The starting design was a nanobody (VHH) of 113 residues, set against a mostly helical patch of a tetratricopeptide repeat protein from Enterobacter.

Target sequence: MSAKGLGVEVDYHKAFEFYMKSALRNYAQAQNNVAFCYVSGQGVKKDYSKAMEWYLKAAQQNHAEAQNNIGVMYEKAEGIPQDYAQVMTWYLKAASNGNANAKKNIGNLYYYGKGVPQDYAKAMEWYESIKNTDIYLPE

Starting design: DVQLVESGGGLVQPGGSLRLSCAASESIAGIKFLAWYRQGPGEQRELVAVIVGNDKTSYADSVKGRFTISRDNAKNMVYLLMSNLRPEDTAVYYCNRARGGPWGQGTQVTVSS

This is the structural model for those sequences.
């Protein structure tokens, strides 16, 4: 397994090959990692269509980080048109599976009024739902 | 720990008004999120109003148009002006910073019907 940032040069190609072997064996975390490699172009040529394909495989296994990352792809229009209804749908799935970043992202949708009317009270409810009481508040 | 002490509750008739006060033990000028919550009999505590910075406010749907949150940084006070009160507003009211520390004793508001 290639180590990221542990005092050695990061070898994205080796990391991608490792993730792909595990992803083909239907390991959800590896599928999420493969998708991220395609989003970022790390170890493989950037390809948003393949990224979505691999995120969906992980998300179908209730992988919360993958569900959040699908929401991010819709929010940033990465290979698909921006669609805040889809953003909210995927963030809600991730949040229901305990993903703290998804809860923060939903809070931000309300805080900035993206796809929903701006509502600081609803934003606060979502921020407050994040465990460990560290506040994930916008600046 | 910033300590927040609620006061100003009482018994009021439907349609009446009250102003709740929340006195802080330290300066609130640097606290970005301040809020009022309430807990009715047998209910979970719910957020009713929030003020972000000095002037951005938002309200729960159940109190919109009737309640106004404000802050006075010079006096280290947070206020909740409640108007057109209804029996369902009966609750213990608490102020806190967002995701803040321990809850205070609260102040009881009872709207008789």
């Amino acid at each position: 397994m290639s180590a990221k940032g542990l005092g050695v040069e990061v070898d994205y190609h080796k990391a991608f090959e490792f993730y792909m072997k595990s992803a083909l064996r239907n390991y959800a975390q590896a599928q999420n990692n493969v998708a991220f490699c395609y989003v970022s172009g790390q170890g493989v040529k950037k390809d948003y269509s393949k990224a979505m394909e691999w995120y969906l495989k992980a998300a179908q296994q209730n992988h919360a980080e993958a569900q959040n990352n699908i929401g991010v792809m819709y929010e940033k229009a990465e290979g698909i048109p921006q669609d805040y209804a889809q953003v909210m749908t995927w963030y809600l799935k991730a949040a229901s599976n305990g993903n703290a970043n998804a809860k923060k992202n939903i809070g931000n949708l309300y805080y900035y009024g993206k796809g929903v009317p701006q509502d600081y009270a609803k934003a606060m409810e979502w921020y407050e739902s994040i465990k460990n009481t560290d506040i994930y508040l916008p600046e | 720990d910033v300590q927040l002490v609620e006061s100003g509750g009482g018994l009021v008739q439907p349609g009446g008004s009250l102003r709740l006060s929340c006195a802080a033990s330290e300066s609130i000028a640097g606290i970005k999120f301040l809020a009022w919550y309430r807990q009715g009999p047998g209910e979970q505590r719910e957020l009713v109003a929030v003020i972000v910075g000095n002037d951005k406010t938002s309200y729960a749907d159940s109190v919109k148009g009737r309640f106004t949150i404000s802050r006075d940084n010079a006096k280290n006070m947070v206020y909740l002006l409640m108007s057109n009160l209804r029996p369902e507003d009966t609750a213990v009211y608490y102020c806190n910073r967002a995701r803040g520390g321990p809850w205070g004793q609260g102040t009881q508001v009872t709207v008789s019907s």

All structures and binding effects described here were inferred by computation, and none was observed experimentally. Numbering runs sequentially along each chain rather than following an antibody scheme.

In CDR1, the binder's Phe33 packed on target Tyr111, Met124 and Leu137, while Lys32 hydrogen-bonded to the backbone of target Pro138 and Glu139. In CDR2, Val50, Val52, Lys56 and Ser58 gathered around target Tyr120. From the binder's framework, Leu47 lay on target Ala121, Met124 and Glu125, and Tyr37 hydrogen-bonded to target Glu128. Ala98 of CDR3 rested on target Met124. This design served as the current lead until a replacement improved on it.

The first design carried K56Y, at a CDR2 lysine that packed on target Tyr120. Taken on its own, the replacement was predicted to disfavor binding and was dropped. The variant could not be placed reliably on the target. A flexible lysine can lay its aliphatic stem along an aromatic ring, a fit that a rigid tyrosine may have been unable to copy.

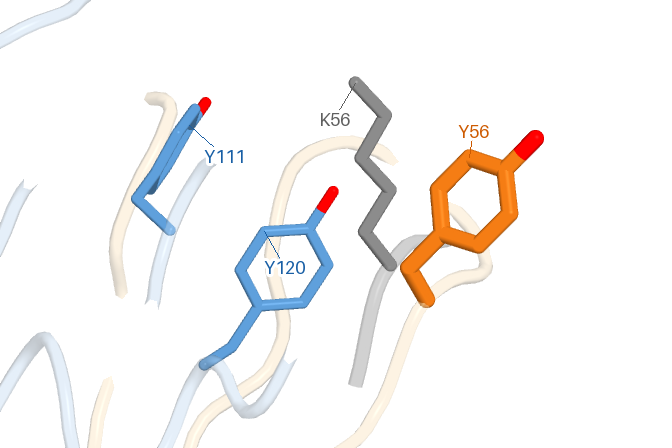
K56Y near target Tyr111 and Tyr120, with the old side chain in gray, the new one in orange and target residues in blue. Each close-up shows one of several predicted models, with close polar atoms joined by dashes; the text goes by what most predictions agree on, which may be fewer bonds.

R99G removed a CDR3 side chain that only grazed target Glu128, Thr133 and Ile135. The variant behaved as a compromised binder in the prediction and was set aside. Its position on the target was uncertain. Such faint contacts hardly explained the loss, though glycine may have loosened the loop, and it removed a positive charge near an acidic residue.

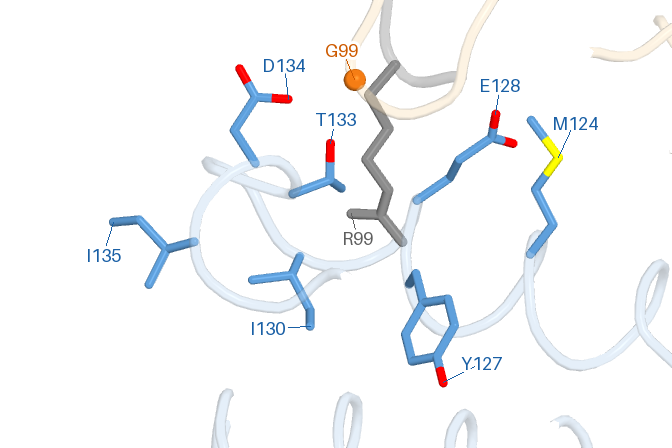
R99G with target Met124, Tyr127, Glu128, Ile130, Thr133, Asp134 and Ile135.

F33H changed the CDR1 ring that packed on target Tyr111, Met124 and Leu137. It was predicted to be a far stronger binder and became the current lead. His33 still packed on Tyr111 and Leu137, gave up Met124, and added a hydrogen bond to Tyr111. Elsewhere, binder Lys64 formed a salt bridge with target Asp119, while Lys32, Val50 and Ala98 lost their respective contacts with target Pro138, Ala121 and Met124. Histidine probably suited the site because its flat ring could both pack and pair with a tyrosine hydroxyl.

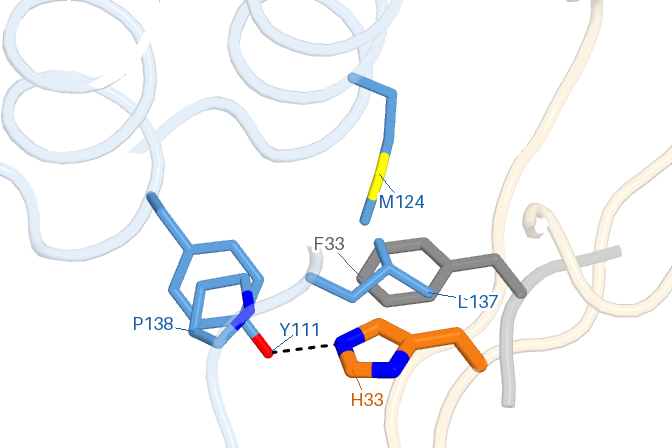
F33H with target Tyr111, Met124, Leu137 and Pro138.

R99W replaced the CDR3 arginine, which now packed on target Leu137. This appeared, by computation, to disfavor binding and was not kept. Trp99 packed on target Met124, Tyr127 and Leu137, and binder Val50 and Ala98 also reached Met124. However, binder His33 lost Leu137 and picked up target Glu139, suggesting that the large ring disturbed the seating of CDR1.

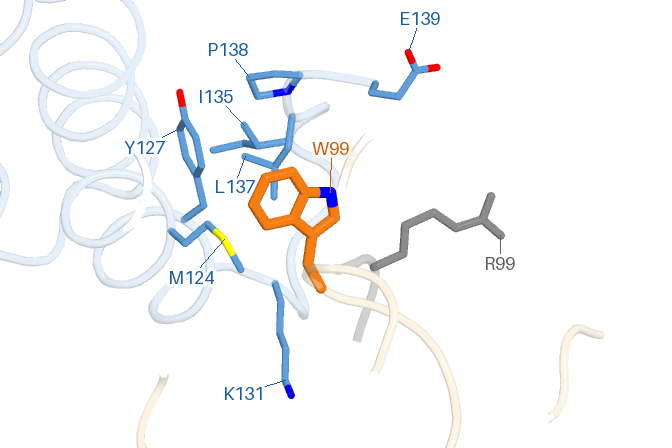
R99W with target Met124, Tyr127, Lys131, Ile135, Leu137, Pro138 and Glu139.

A98L enlarged a CDR3 alanine that was only just in contact with target Ile135 and Leu137. The variant was modelled as a severely compromised binder and was discarded. No dependable arrangement of the complex emerged. The alanine's light contact may have concealed how little room there was for a branched side chain.

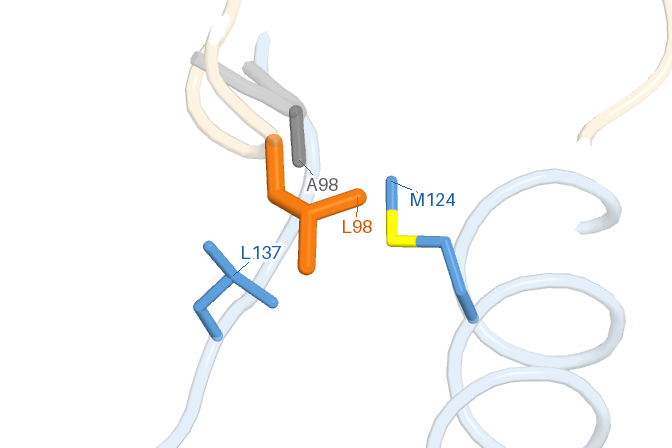
A98L with target Met124 and Leu137.

Y59F took the hydroxyl off a CDR2 tyrosine that brushed target Ala121. It was predicted to be about as effective a binder as the current lead, which stayed in place. Phe59 brushed Ala121 in the same way, so the hydroxyl seemed to contribute little.

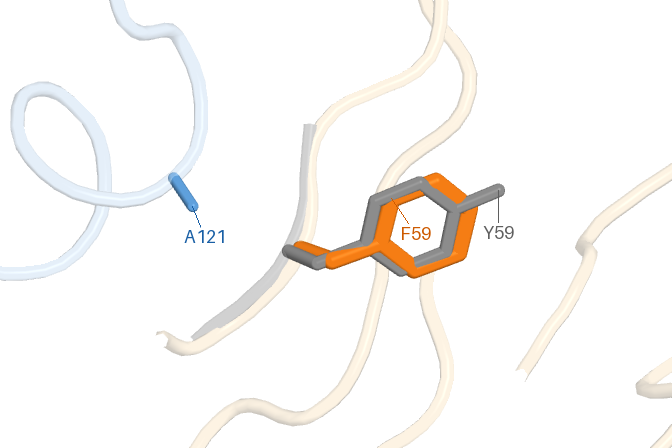
Y59F with target Ala121.

S58R altered a CDR2 serine that hydrogen-bonded to target Asp119 and to the backbone of Tyr120 and Ala121, packing on both of the latter. The replacement was computed to disfavor binding strongly and was rejected. The variant found no convincing binding position. Although arginine could in principle pair with Asp119, it was probably too long for a spot so close to the target's backbone.

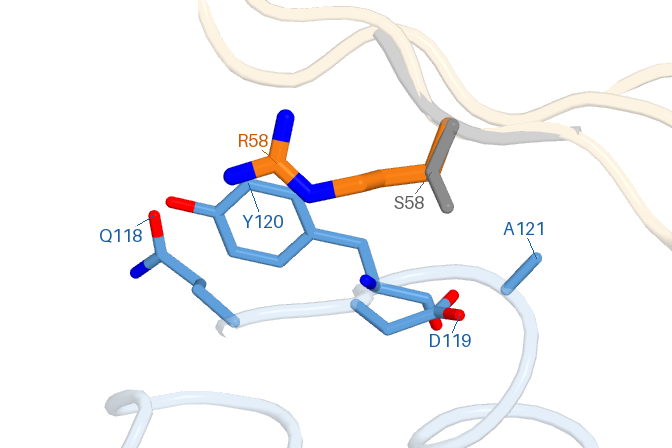
S58R laid onto the earlier design's pose, with target Gln118, Asp119, Tyr120 and Ala121.

Y59R exchanged the tyrosine at the fringe of target Ala121 for a flexible, positive side chain. The variant behaved as an improved binder in the prediction and became the current lead, with His33 retained. Arg59 only skimmed target Asp119 and Ala121. Binder Val50 regained its packing on Ala121, but Ser58 lost its hydrogen bonds to Asp119 and the Ala121 backbone, and binder Asp61 came close to the like-charged Asp119. These mixed changes did not clearly explain the gain. Removing the aromatic ring may have let CDR2 settle differently.

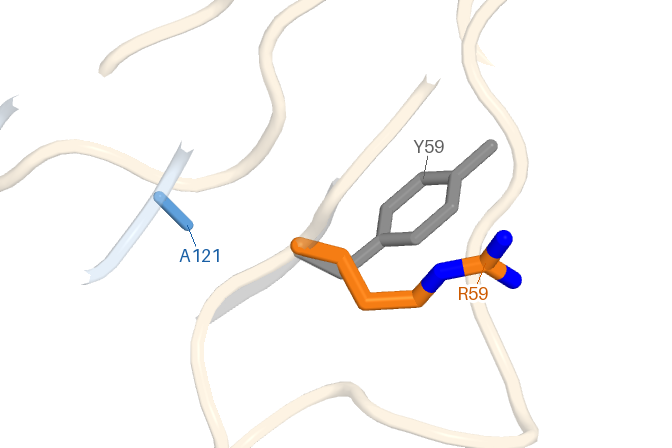
Y59R with target Ala121.

R99W was then made in this new background, where Arg99 still packed on target Leu137. It was predicted to be a far weaker binder than the current lead and was dropped. Trp99 spread across target Met124, Tyr127, Leu137 and Pro138, and binder Val50 and Ala98 gained Met124. His33 again lost Leu137, and binder Lys32 also lost its hydrogen bond to the target Glu139 backbone. The added packing seemed to come at the expense of CDR1.

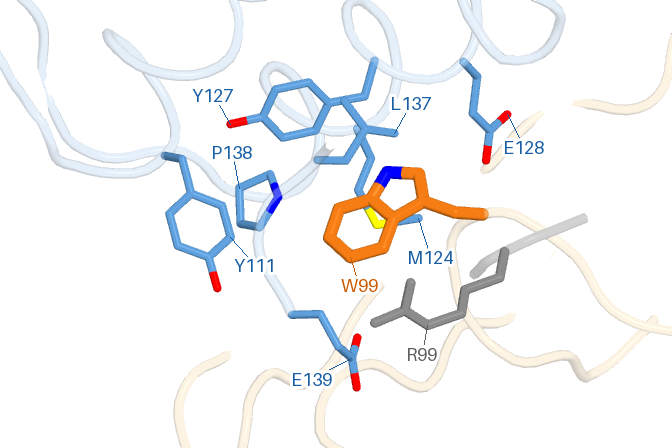
R99W with target Tyr111, Met124, Tyr127, Glu128, Leu137, Pro138 and Glu139.

H33F restored the original residue in place of the histidine that hydrogen-bonded to target Tyr111 and packed on Tyr111 and Leu137. The reversal was predicted to disfavor binding, so His33 stayed. Phe33 packed on target Tyr111, Met124 and Leu137, and binder Asp61 gained a salt bridge with target Lys122, but the hydrogen bond to Tyr111 was gone. This supported the inference that the polar contact was worth more than extra hydrophobic coverage.

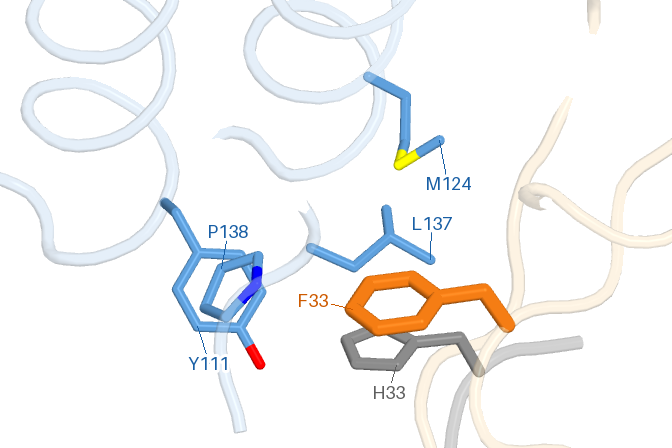
H33F with target Tyr111, Met124, Leu137 and Pro138.

S58Y replaced the serine that still hydrogen-bonded to the backbone of target Tyr120 and packed on Tyr120 and Ala121. The variant was modelled as a badly compromised binder and was not kept. How it would sit on the target was unresolved. Tyrosine has a hydroxyl too, but carries it at the far end of a ring that probably could not fit here.

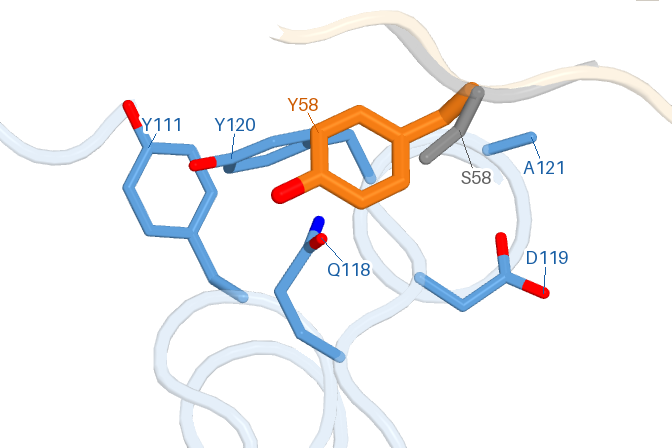
S58Y laid onto the earlier design's pose, with target Tyr111, Gln118, Asp119, Tyr120 and Ala121.

A98L was made in the current lead, whose Ala98 lightly touched target Met124, Ile135 and Leu137. It was computed to be a much weaker binder and was discarded. This time Leu98 packed on Met124 and Leu137, and binder Arg99 gained a hydrogen bond to the Leu137 backbone. These contacts did not account for the loss, although crowding or strain in CDR3 would fit both leucine results.

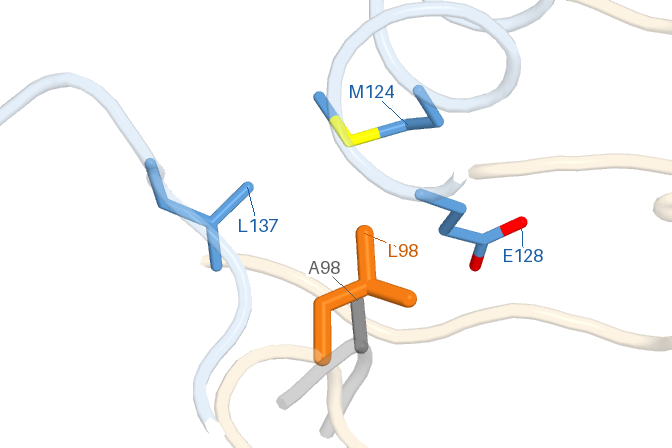
A98L with target Met124, Glu128 and Leu137.

S58M put a flexible, nonpolar side chain where the serine met target Tyr120 and Ala121 and bonded to the Tyr120 backbone. The replacement was predicted to disfavor binding heavily, and Ser58 remained. The modelling again gave no trustworthy complex. With charged, aromatic and aliphatic replacements faring alike, the likely common causes were excess size and the loss of a short-reaching hydroxyl.

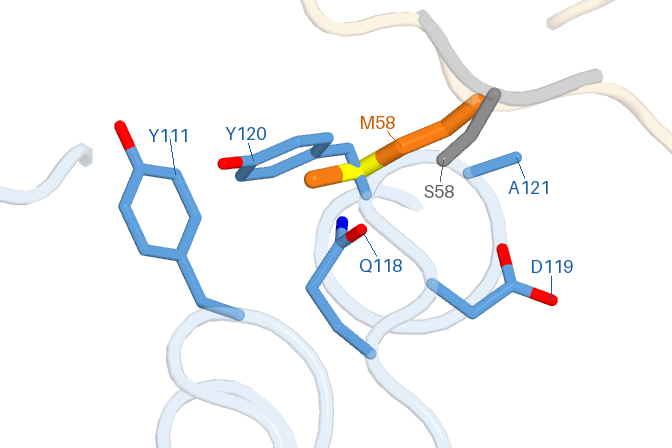
S58M laid onto the earlier design's pose, with target Tyr111, Gln118, Asp119, Tyr120 and Ala121.

R59S shortened the CDR2 arginine that skimmed target Asp119 and Ala121. The variant behaved as an improved binder in the prediction and became the current lead. Ser59 made only marginal contact with Ala121, while binder Val50 extended its packing to target Met124. Positive charge was therefore unlikely to have been what helped earlier. Since both arginine and serine outdid tyrosine, and phenylalanine did not, shedding a rigid ring and then further bulk may have let neighboring residues sit closer.

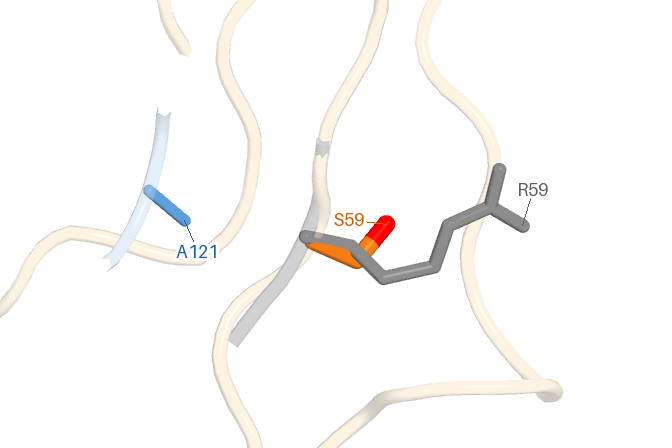
R59S with target Ala121.

V50Y enlarged the CDR2 valine that now packed on target Tyr120, Ala121 and Met124. It was predicted to be a far weaker binder than the current lead and was rejected. No well-defined bound position was obtained. Valine seemed already to fill the space against this helix, so a tyrosine would probably have held the surfaces apart.

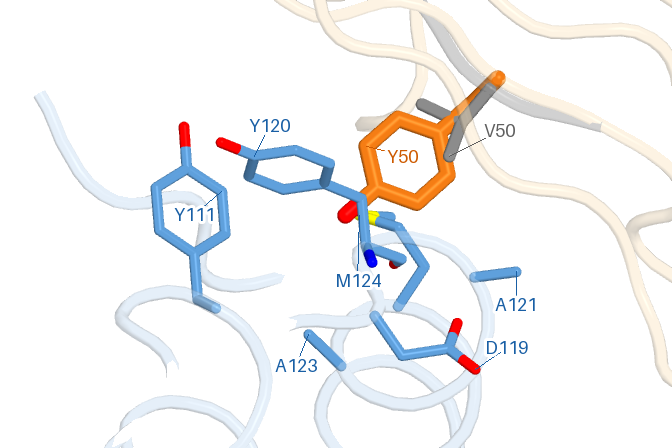
V50Y laid onto the earlier design's pose, with target Tyr111, Asp119, Tyr120, Ala121, Ala123 and Met124.

R99Y replaced the CDR3 arginine lying on target Leu137. By computation it appeared to disfavor binding, and it was not adopted. Tyr99 packed on target Met124, Tyr127 and Leu137 and hydrogen-bonded to the Pro138 backbone. Binder His33 traded Leu137 for target Met124 and Glu139, Lys32 lost its bond to the Glu139 backbone, and Val52 lost its packing on target Tyr111. Like tryptophan, tyrosine seemed to win its contacts by displacing more useful ones.

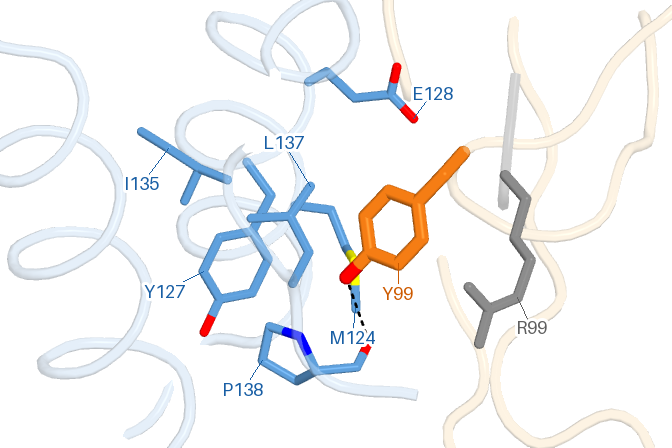
R99Y with target Met124, Tyr127, Glu128, Ile135, Leu137 and Pro138.

The best design overall was F33H+Y59S, with position 59 reached by way of arginine. It was predicted to bind far better than the starting design, and its interface was modelled with confidence.

Final design: DVQLVESGGGLVQPGGSLRLSCAASESIAGIKHLAWYRQGPGEQRELVAVIVGNDKTSSADSVKGRFTISRDNAKNMVYLLMSNLRPEDTAVYYCNRARGGPWGQGTQVTVSS

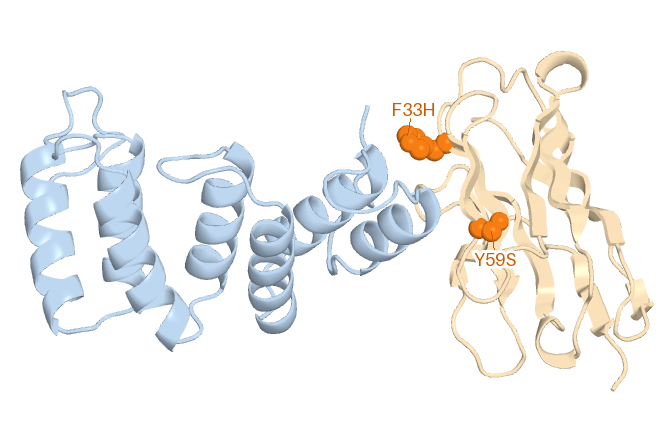
The whole final complex, with the target in pale blue, the binder in pale orange and the side chains that differ from the start as orange spheres.

Against this target, the predictions favored compact side chains and well-placed hydrogen bonds. Binder position 33 did best with histidine, a polar ring able to bond to target Tyr111 while packing on Leu137. Position 58 favored serine, small enough to reach the Tyr120 backbone, and position 50 favored a compact hydrophobic valine against Tyr120, Ala121 and Met124. Lysine was preferred at 56, alanine at 98 and arginine at 99, while the peripheral position 59 did best with a small serine.

The rest of the modelled interface rested on binder residues that were never varied. Leu47 packed on target Ala121 and Met124, and Val52 on Tyr111 and Tyr120. Lys32 hydrogen-bonded to the Glu139 backbone, Tyr37 bonded to Glu128, and Lys64 paired with Asp119, although binder Asp61 remained close to that same negative charge.

The predictions argued against extra bulk at binder positions 50, 58 and 98, tyrosine at 56, and either glycine or a large aromatic ring at 99. Added contacts were not enough in themselves, particularly when they drew His33 away from target Leu137.